How does a binder grip a surface where acidic side chains, which are costly to strip of water, lie right beside greasy ones? That is the problem posed by this site on a bacterial spore germination immunoglobulin-like domain-containing protein. The binder is a nanobody, with binding loops CDR1, CDR2 and CDR3.

Target sequence: MKLTVLSLGFVLLSGWLTNPHIASSSIPVEPSPAQQSVLVDGLPVPIPEYSNELFQNVTVQKIGEDKYAVQGKARVFEGVIDYVVEDGHNELAKGTAKADKAAPGWGEFHFLLQVKKAEPNSTLILVLFEESGKDDGQRLAELPIALPER

Starting nanobody: QVQLQESGGGTVQPGGSLKLSCSAAPESKYKLRVMGWFRQAPGQEREFVAGITSRLGTTYYADSVKGRFTISRDNAMNAVYLQMNSVKAEDTAVYYCAAMTEGRGVYDADFYDYWGQGTQVTVSS

Structure prediction before any mutation:
């Protein structure tokens, strides 16, 4: 798949920002998604970007049948990011990723995720978090991301 | 609830060596993110000495002890050790083991959730 970088310098593309609940973590959707877009049916579409207090600029692309590329920035202890993949009934994957800087700095991370649906019509949710040492590993700053279907 | 128990304190001559030990009493469910040592001399504020992280084993040292002290950890025993070499009179203090359940500022005593009772180290001729 060919990644095409498109520069969209206009504020006219704010139409997809009309849903007030998309920015639940107070991170505005920047026009800079115009620098990271994919073609869908020949049209440039901004790549969705997710953020909260510990994770910023997180994007996910489907790169194969059961494969995804995940990248972003994290501010976590020792740069260790925890994740799971869930479908509402099952935990399908669990692991860690490493950012190139630790808290209090923001480190960049990139990892590959391979996960197969347990049910063909289910939706897979990637949850990024920082595992706490308290209360059986409480999940701090959970960032749920629906894995793209295309 | 974690309980920390120190051992190994005592009197040592300048230039000598001493090894401190600290074990965490057993709640095998607790996941300590950092274990470390602080010290307090009479009339002084408690100061950070050394720390070690559980997931990556990263070590941290106060500038005053770098190159002389070594911190290590035995995950099988849930314990931490402080090897003190080339000790100086300025190292005389009560040494406290401390532990943190959430990874935060390793140097900041306020983030440590559990503390030992302390063990005296005295450096004298």
């Amino acid at each position: 798949m060919k990644l095409t970088v498109l520069s969209l310098g206009f504020v006219l593309l704010s139409g997809w920002l009309t849903n007030p609940h998309i920015a639940s973590s107070s991170i505005p959707v920047e026009p800079s998604p115009a620098q990271q877009s994919v073609l869908v049916d020949g049209l440039p579409v901004p790549i969705p970007e997710y953020s909260n207090e510990l994770f910023q600029n997180v994007t996910v692309q489907k790169i194969g049948e059961d494969k995804y590329a995940v990248q972003g920035k994290a501010r976590v202890f020792e740069g260790v990011i925890d994740y799971v993949v869930e479908d509402g009934h099952n935990e399908l994957a669990k692991g860690t990723a490493k950012a190139d800087k630790a808290a209090p700095g923001w480190g960049e991370f990139h990892f590959l995720l391979q996960v197969k649906k347990a049910e063909p019509n289910s939706t897979l949710i990637l949850v990024l978090f920082e595992e706490s040492g308290k209360d059986d590993g409480q999940r701090l700053a959970e960032l749920p991301i629906a894995l793209p279907e295309r | 609830q974690v309980q920390l128990q120190e051992s190994g304190g005592g009197t040592v001559q300048p230039g000598g060596s001493l090894k401190l030990s600290c074990s965490a009493a057993p709640e095998s469910k607790y996941k300590l993110r950092v274990m470390g040592w602080f010290r307090q001399a009479p009339g002084q504020e408690r100061e950070f000495v050394a720390g070690i992280t559980s997931r990556l084993g990263t070590t941290y040292y106060a500038d005053s002890v770098k190159g002389r002290f070594t911190i290590s950890r035995d995950n099988a025993m849930n314990a931490v050790y402080l090897q003190m070499n080339s000790v100086k009179a300025e190292d005389t203090a009560v040494y406290y083991c401390a532990a943190m359940t959430e990874g935060r500022g390793v140097y900041d005593a306020d983030f440590y959730d559990y503390w030992g009772q302390g063990t005296q180290v005295t450096v004298s001729s």

Numbering runs sequentially along each chain, not by an antibody scheme. The site spans strands carrying target V80, D82, E131, S132 and L140, and loops carrying F77, E78, G133 and K134. Each trial makes replacements in the incumbent, the best binder so far, and is compared with it. All structures and binding effects here are calculated, and only experiments could confirm them.

What do R33N and R55G do to affinity? In CDR1, R33 forms a salt bridge with target E131 and hydrogen-bonds to the backbone of E131 and S132. In CDR2, R55 pairs with target D82.

They lower predicted affinity sharply, and the variant has no reliable placement on the target. Removing both positive charges probably leaves the acidic patch without partners, though either replacement could dominate.

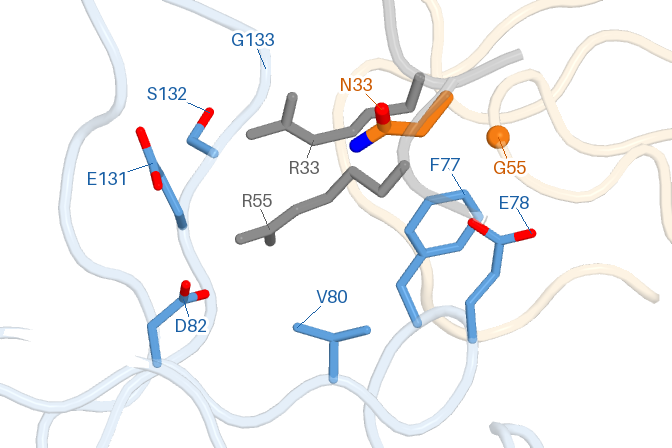
R33N and R55G near target D82, E131 and S132, with old side chains gray, new ones orange and target residues blue. Only one of the repeated predictions is pictured each time, with dashes for its possible hydrogen bonds; the discussion ignores those that don't recur across predictions.

Would a variant with T53E and G103F bind better or worse? T53 in CDR2 rests against target F77 and E78 and hydrogen-bonds to E78, while G103 in CDR3 only grazes F77.

Much worse, by prediction, with no convincing binding geometry. Glutamate may repel target E78, and phenylalanine may not fit where glycine sits.

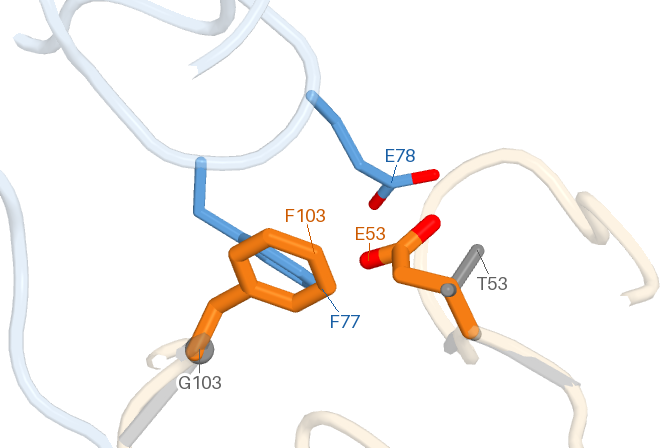
T53E and G103F by target F77 and E78, with the variant laid onto the earlier pose.

Do K31Y and G103I deserve priority for making? K31 in CDR1 forms a salt bridge with target E131 and lies against G133; G103 brushes F77.

No, predicted binding falls steeply and the complex is uncertain. Tyrosine cannot supply the charge pairing, and isoleucine may crowd or stiffen CDR3.

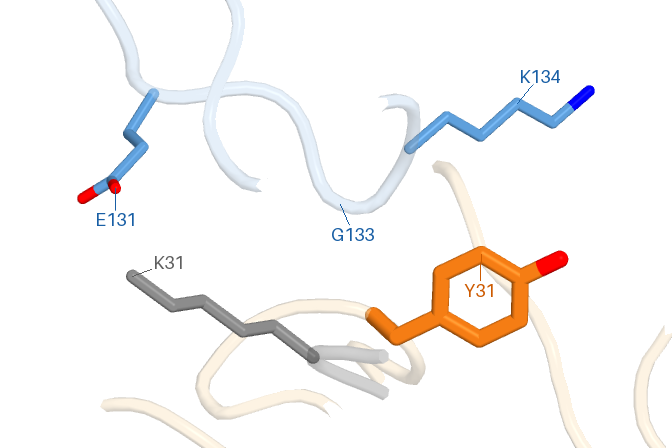
K31Y beside target E131, G133 and K134.

Suppose S28G and T58N are introduced: what happens to binding? S28 in CDR1 has no lasting contact with the target, and T58 in CDR2 hydrogen-bonds to target E78.

It is predicted to improve, and this variant becomes the incumbent. N58 keeps the bond to target E78, and G28 makes no steady contact either. The amide may meet the carboxylate more comfortably, or glycine may relax CDR1, but the contacts do not explain the gain.

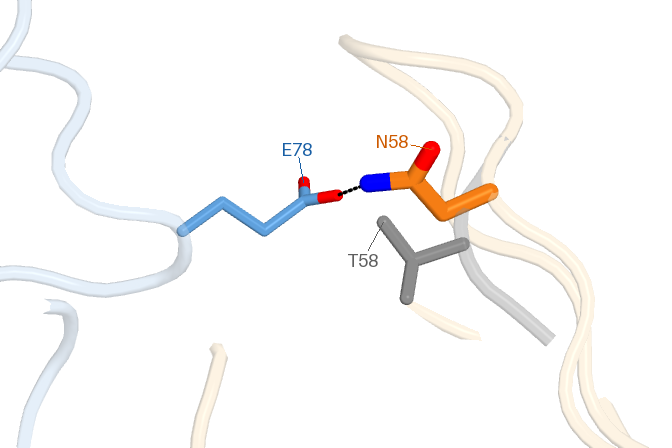
T58N beside target E78.

How do Y30S and R55G affect affinity? In the incumbent, Y30 of CDR1 leans on target K134, and R55 pairs with D82.

Computed affinity drops heavily, leaving no trustworthy pose. R55G has now featured in large losses with different partners, which casts suspicion on the missing salt bridge, though losing the aromatic ring could also matter.

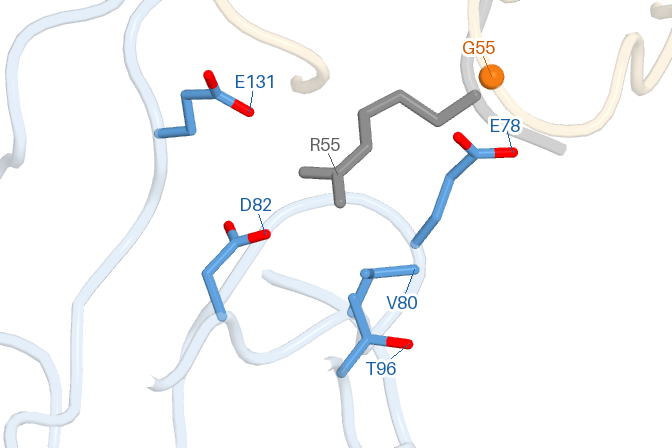
R55G near target V80, D82 and E131, with the variant laid onto the earlier pose.

Is a binder carrying R55T and V106Y stronger or weaker? R55 bridges to target D82, and V106 in CDR3 sits against target F77.

It is predicted to be far weaker, and its position is unresolved. Threonine is short and uncharged, a poor stand-in for arginine, while tyrosine may be too bulky beside target F77.

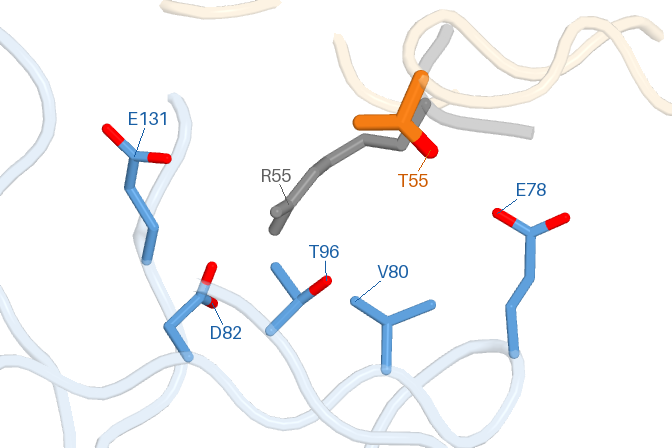
R55T near target V80, D82 and E131, with the variant laid onto the earlier pose.

Should N58S and Y60R be prioritized? N58 hydrogen-bonds to target E78, while nearby Y60 in CDR2 makes no consistent contact.

No, expected binding falls a long way. S58 hardly reaches target E78, and R60 finds no steady partner. Binder R55 and L56 gain contact with target V80 and K98 respectively, but V106 comes off F77. Losing the hydrogen bond may let the binder shift, and extra positive charge does not appear to compensate.

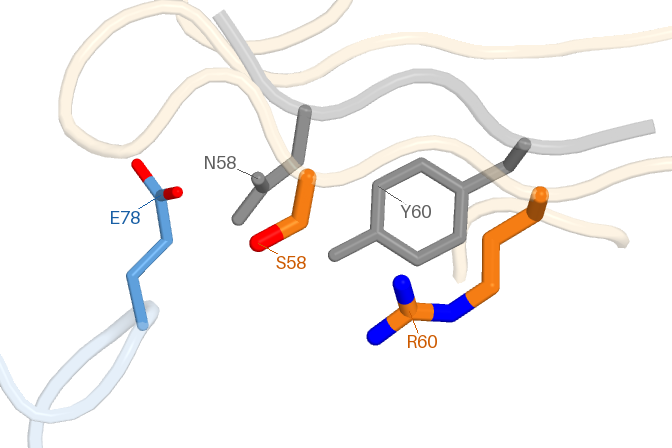
N58S and Y60R near target E78.

What if T53M and T101S are introduced? T53 touches target F77 and hydrogen-bonds to E78. T101 in CDR3 bonds backbone to backbone with target G133 and rests on K134.

Binding is predicted to weaken greatly, and no clear pose emerges. Methionine is larger and lacks the hydroxyl, so it seems the likelier cause; serine could in principle keep a backbone bond.

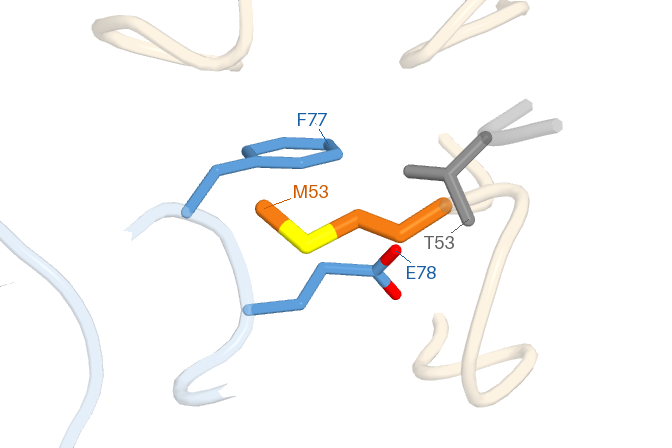
T53M beside target F77 and E78.

What do N58H and T101I do to affinity? N58 bonds to target E78, while T101 holds the backbone of target G133 and touches K134.

Nothing meaningful: predicted affinity holds steady, and the incumbent stays. H58 also hydrogen-bonds to target E78. I101 lies against target G133 and K134 without the backbone bond, while binder E102 gains a bond to the G133 backbone and leaves K134. These exchanges may roughly cancel.

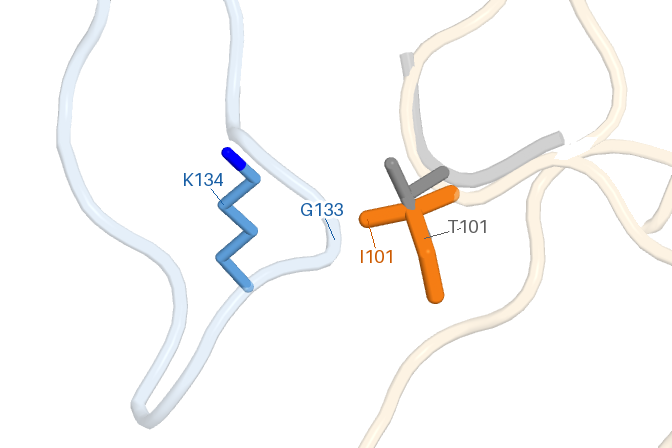
T101I beside target G133 and K134.

Would a variant with R33M and E102Q bind better or worse? R33 pairs with target E131 and bonds to the backbone of E131 and S132; E102 in CDR3 rests on target K134.

Better, by prediction, and it becomes the incumbent. M33 lies against target E131 and S132, and Q102 reaches L140. Neutral side chains may be cheaper to bury here, with methionine keeping much of arginine's length, and binder K31 and R55 both pair with target E131. Neither replacement can claim the gain alone, but the salt bridge from position 33 appears dispensable.

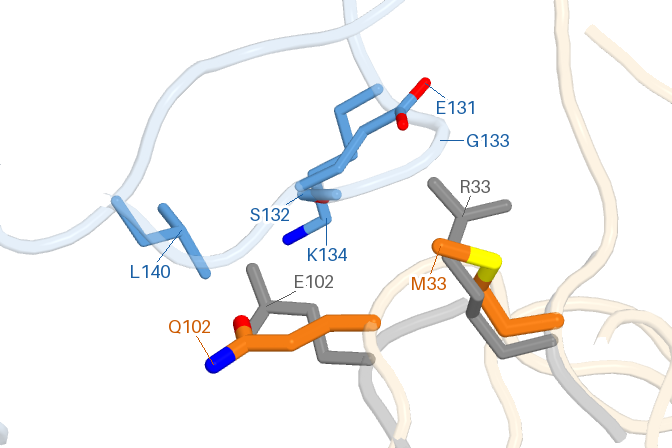
R33M and E102Q among target E131, S132, K134 and L140.

Are K31N and L56R worth prioritizing? K31 pairs with target E131 and bonds backbone to backbone with G133. L56 in CDR2 covers target E78 and V80.

No, modelled binding falls sharply, without a dependable pose. Asparagine gives up the salt bridge, and arginine brings a charge to greasy target V80, near the like-charged K98. Either could be responsible.

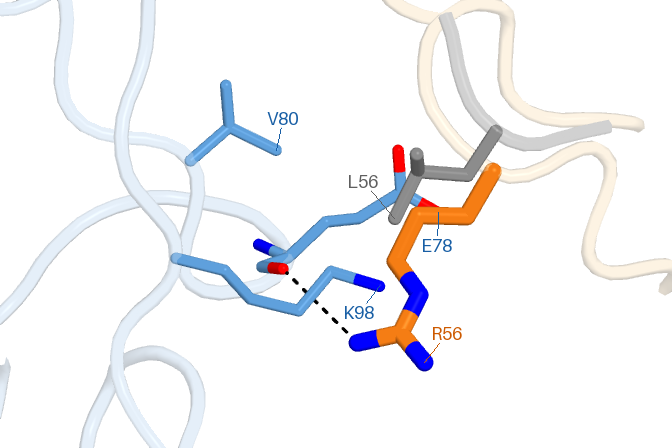
L56R near target E78, V80 and K98.

Suppose R55K and T101S are made: what happens to binding? R55 now bridges to both target D82 and E131. T101 bonds to the backbone of target G133 and touches G133 and K134.

Little change is predicted, so the incumbent remains. K55 keeps both salt bridges and lies against target V80 and E131, suggesting that a long, positive side chain is what counts. S101 preserves threonine's contacts, which points further toward T53M as the cause of the earlier loss, albeit in a different background.

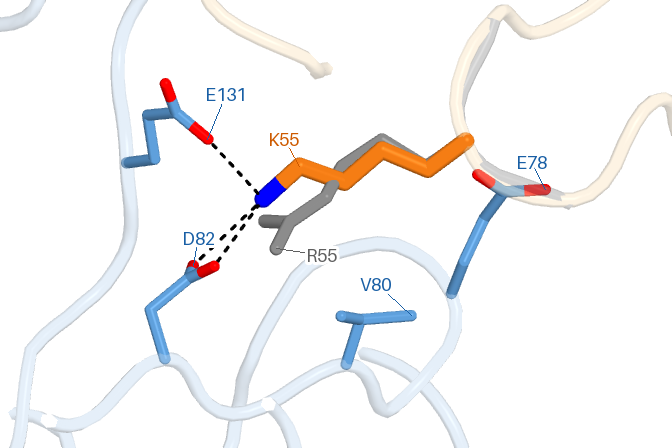
R55K near target V80, D82 and E131, with the old binder laid onto the new pose.

How do L56A and R104Y affect affinity? L56 sits on target E78 and V80, and R104 in CDR3 just skims target F77.

They reduce predicted affinity greatly, and the binder cannot be placed with confidence. Alanine probably leaves a gap over target V80, although tyrosine could also disturb CDR3.

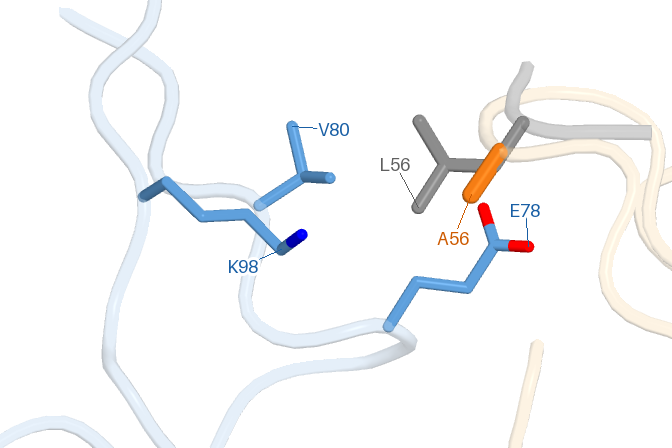
L56A near target E78, V80 and K98.

Is a binder with R55V and L56S stronger or weaker? R55 pairs with target D82 and E131, and its neighbor L56 covers E78 and V80.

Far weaker, the calculation suggests, with no settled pose. Valine has no charge and serine offers little greasy surface, so CDR2 probably loses both kinds of grip at once.

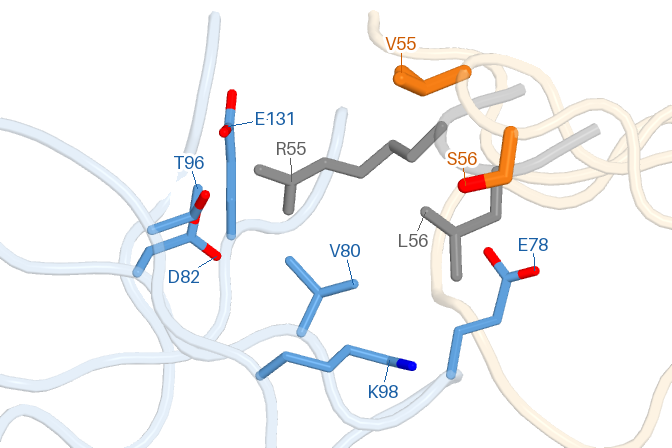
R55V and L56S near target E78, V80, D82 and E131, with the variant laid onto the earlier pose.

Should T53S and T101L be given priority? T53 rests against target F77 and E78 and hydrogen-bonds to E78. T101 touches target G133 and K134 and bonds to the G133 backbone.

Yes, predicted binding rises, and this variant takes over as incumbent. S53 keeps the bond to target E78 but sheds the packing, while binder N58 now presses against E78 and Y60 gains a hydrogen bond to it. L101 keeps threonine's contacts. Dropping a methyl group may let CDR2 close around the carboxylate, and leucine may cover the target loop better; their shares cannot be separated.

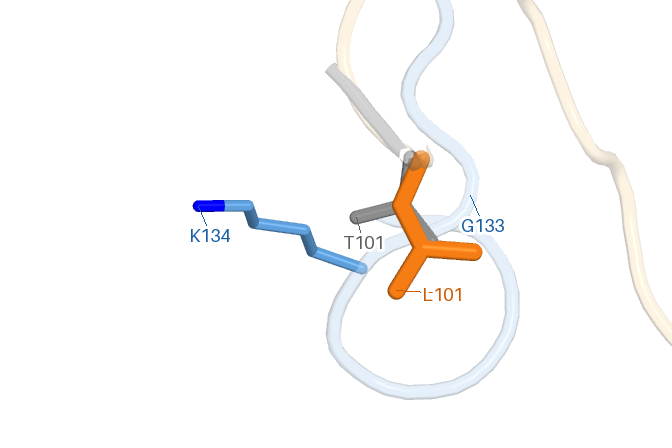
T101L beside target G133 and K134.

What if R55E and Y60K are introduced? R55 bridges to target D82 and E131, and Y60 hydrogen-bonds to E78.

Binding is expected to weaken severely, and the arrangement of the complex is in doubt. Glutamate probably repels the acids that arginine attracts, and lysine may not reproduce tyrosine's bond to target E78.

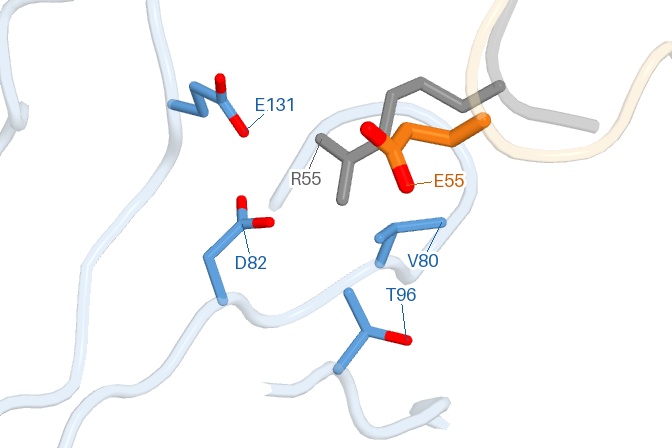
R55E near target V80, D82 and E131.

What do M33L and S53V do to affinity? M33 lies along target E131 and S132, and S53 hydrogen-bonds to E78.

They cut predicted affinity sharply, leaving no credible pose. Valine is about the size of the tolerated threonine but has no hydroxyl, hinting that the bond to target E78 matters. Branched leucine may also fit less well than methionine.

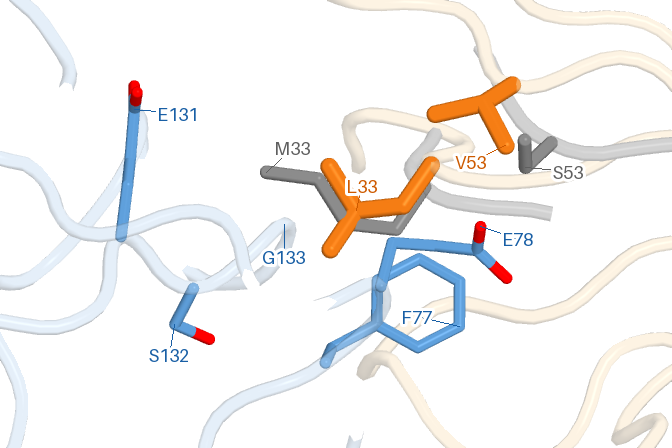
M33L and S53V near target F77, E78, E131 and S132.

Would a variant with R55Y and L101R bind better or worse? R55 pairs with target D82 and E131, while L101 rests on target G133 and K134 and bonds to the G133 backbone.

Much worse, by prediction, and its binding mode is unclear. Tyrosine forfeits the salt bridges, and arginine at 101 may be repelled by target K134.

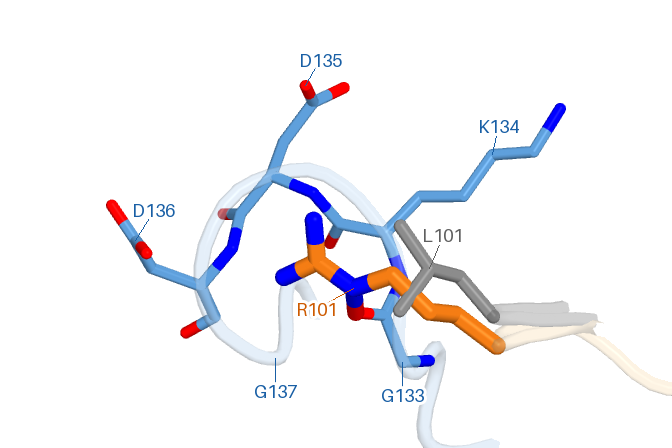
L101R near target G133, K134, D135 and D136.

The best design overall carries S28G, R33M, T53S, T58N, T101L and E102Q. It is predicted to bind far better than the starting nanobody, with a confidently modelled interface.

Final sequence: QVQLQESGGGTVQPGGSLKLSCSAAPEGKYKLMVMGWFRQAPGQEREFVAGISSRLGNTYYADSVKGRFTISRDNAMNAVYLQMNSVKAEDTAVYYCAAMLQGRGVYDADFYDYWGQGTQVTVSS

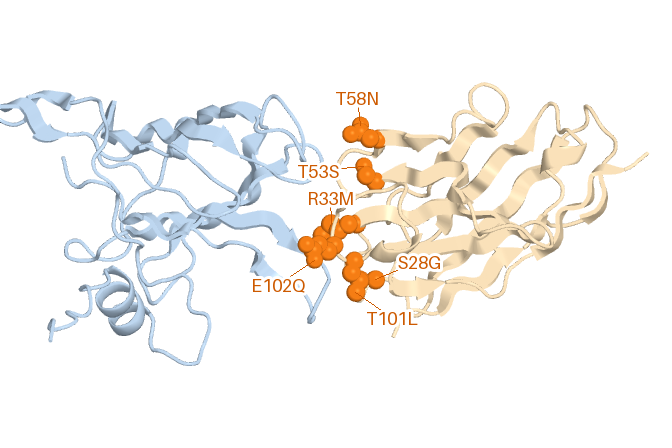
The final complex, with the target pale blue, the binder pale orange and side chains that differ from the start as orange spheres.

So what does this target want from a binder? Every trial pairs its replacements, so lessons about single positions are inferences. The predictions favor a long, positive side chain at binder position 55, arginine or lysine, facing target D82 and E131, with K31 also pairing with E131. Around target E78 they favor neutral hydrogen-bond donors: a small hydroxyl at 53, asparagine or perhaps histidine at 58, and tyrosine at 60.

They also favor greasy contacts, with binder L56 on target V80, and V34 and V106 on F77. Along the target's stretch from E131 to K134, uncharged side chains do well: methionine at binder position 33, glutamine at 102, also reaching target L140, and leucine at 101. That last position seems to tolerate serine, threonine and isoleucine too.

The predictions argue against removing the positive charge at binder position 31 or 55, losing the hydroxyl at 53, shortening 58 to serine, shrinking or charging 56, placing arginine at 101, or adding bulk at 103 and 106 beside target F77.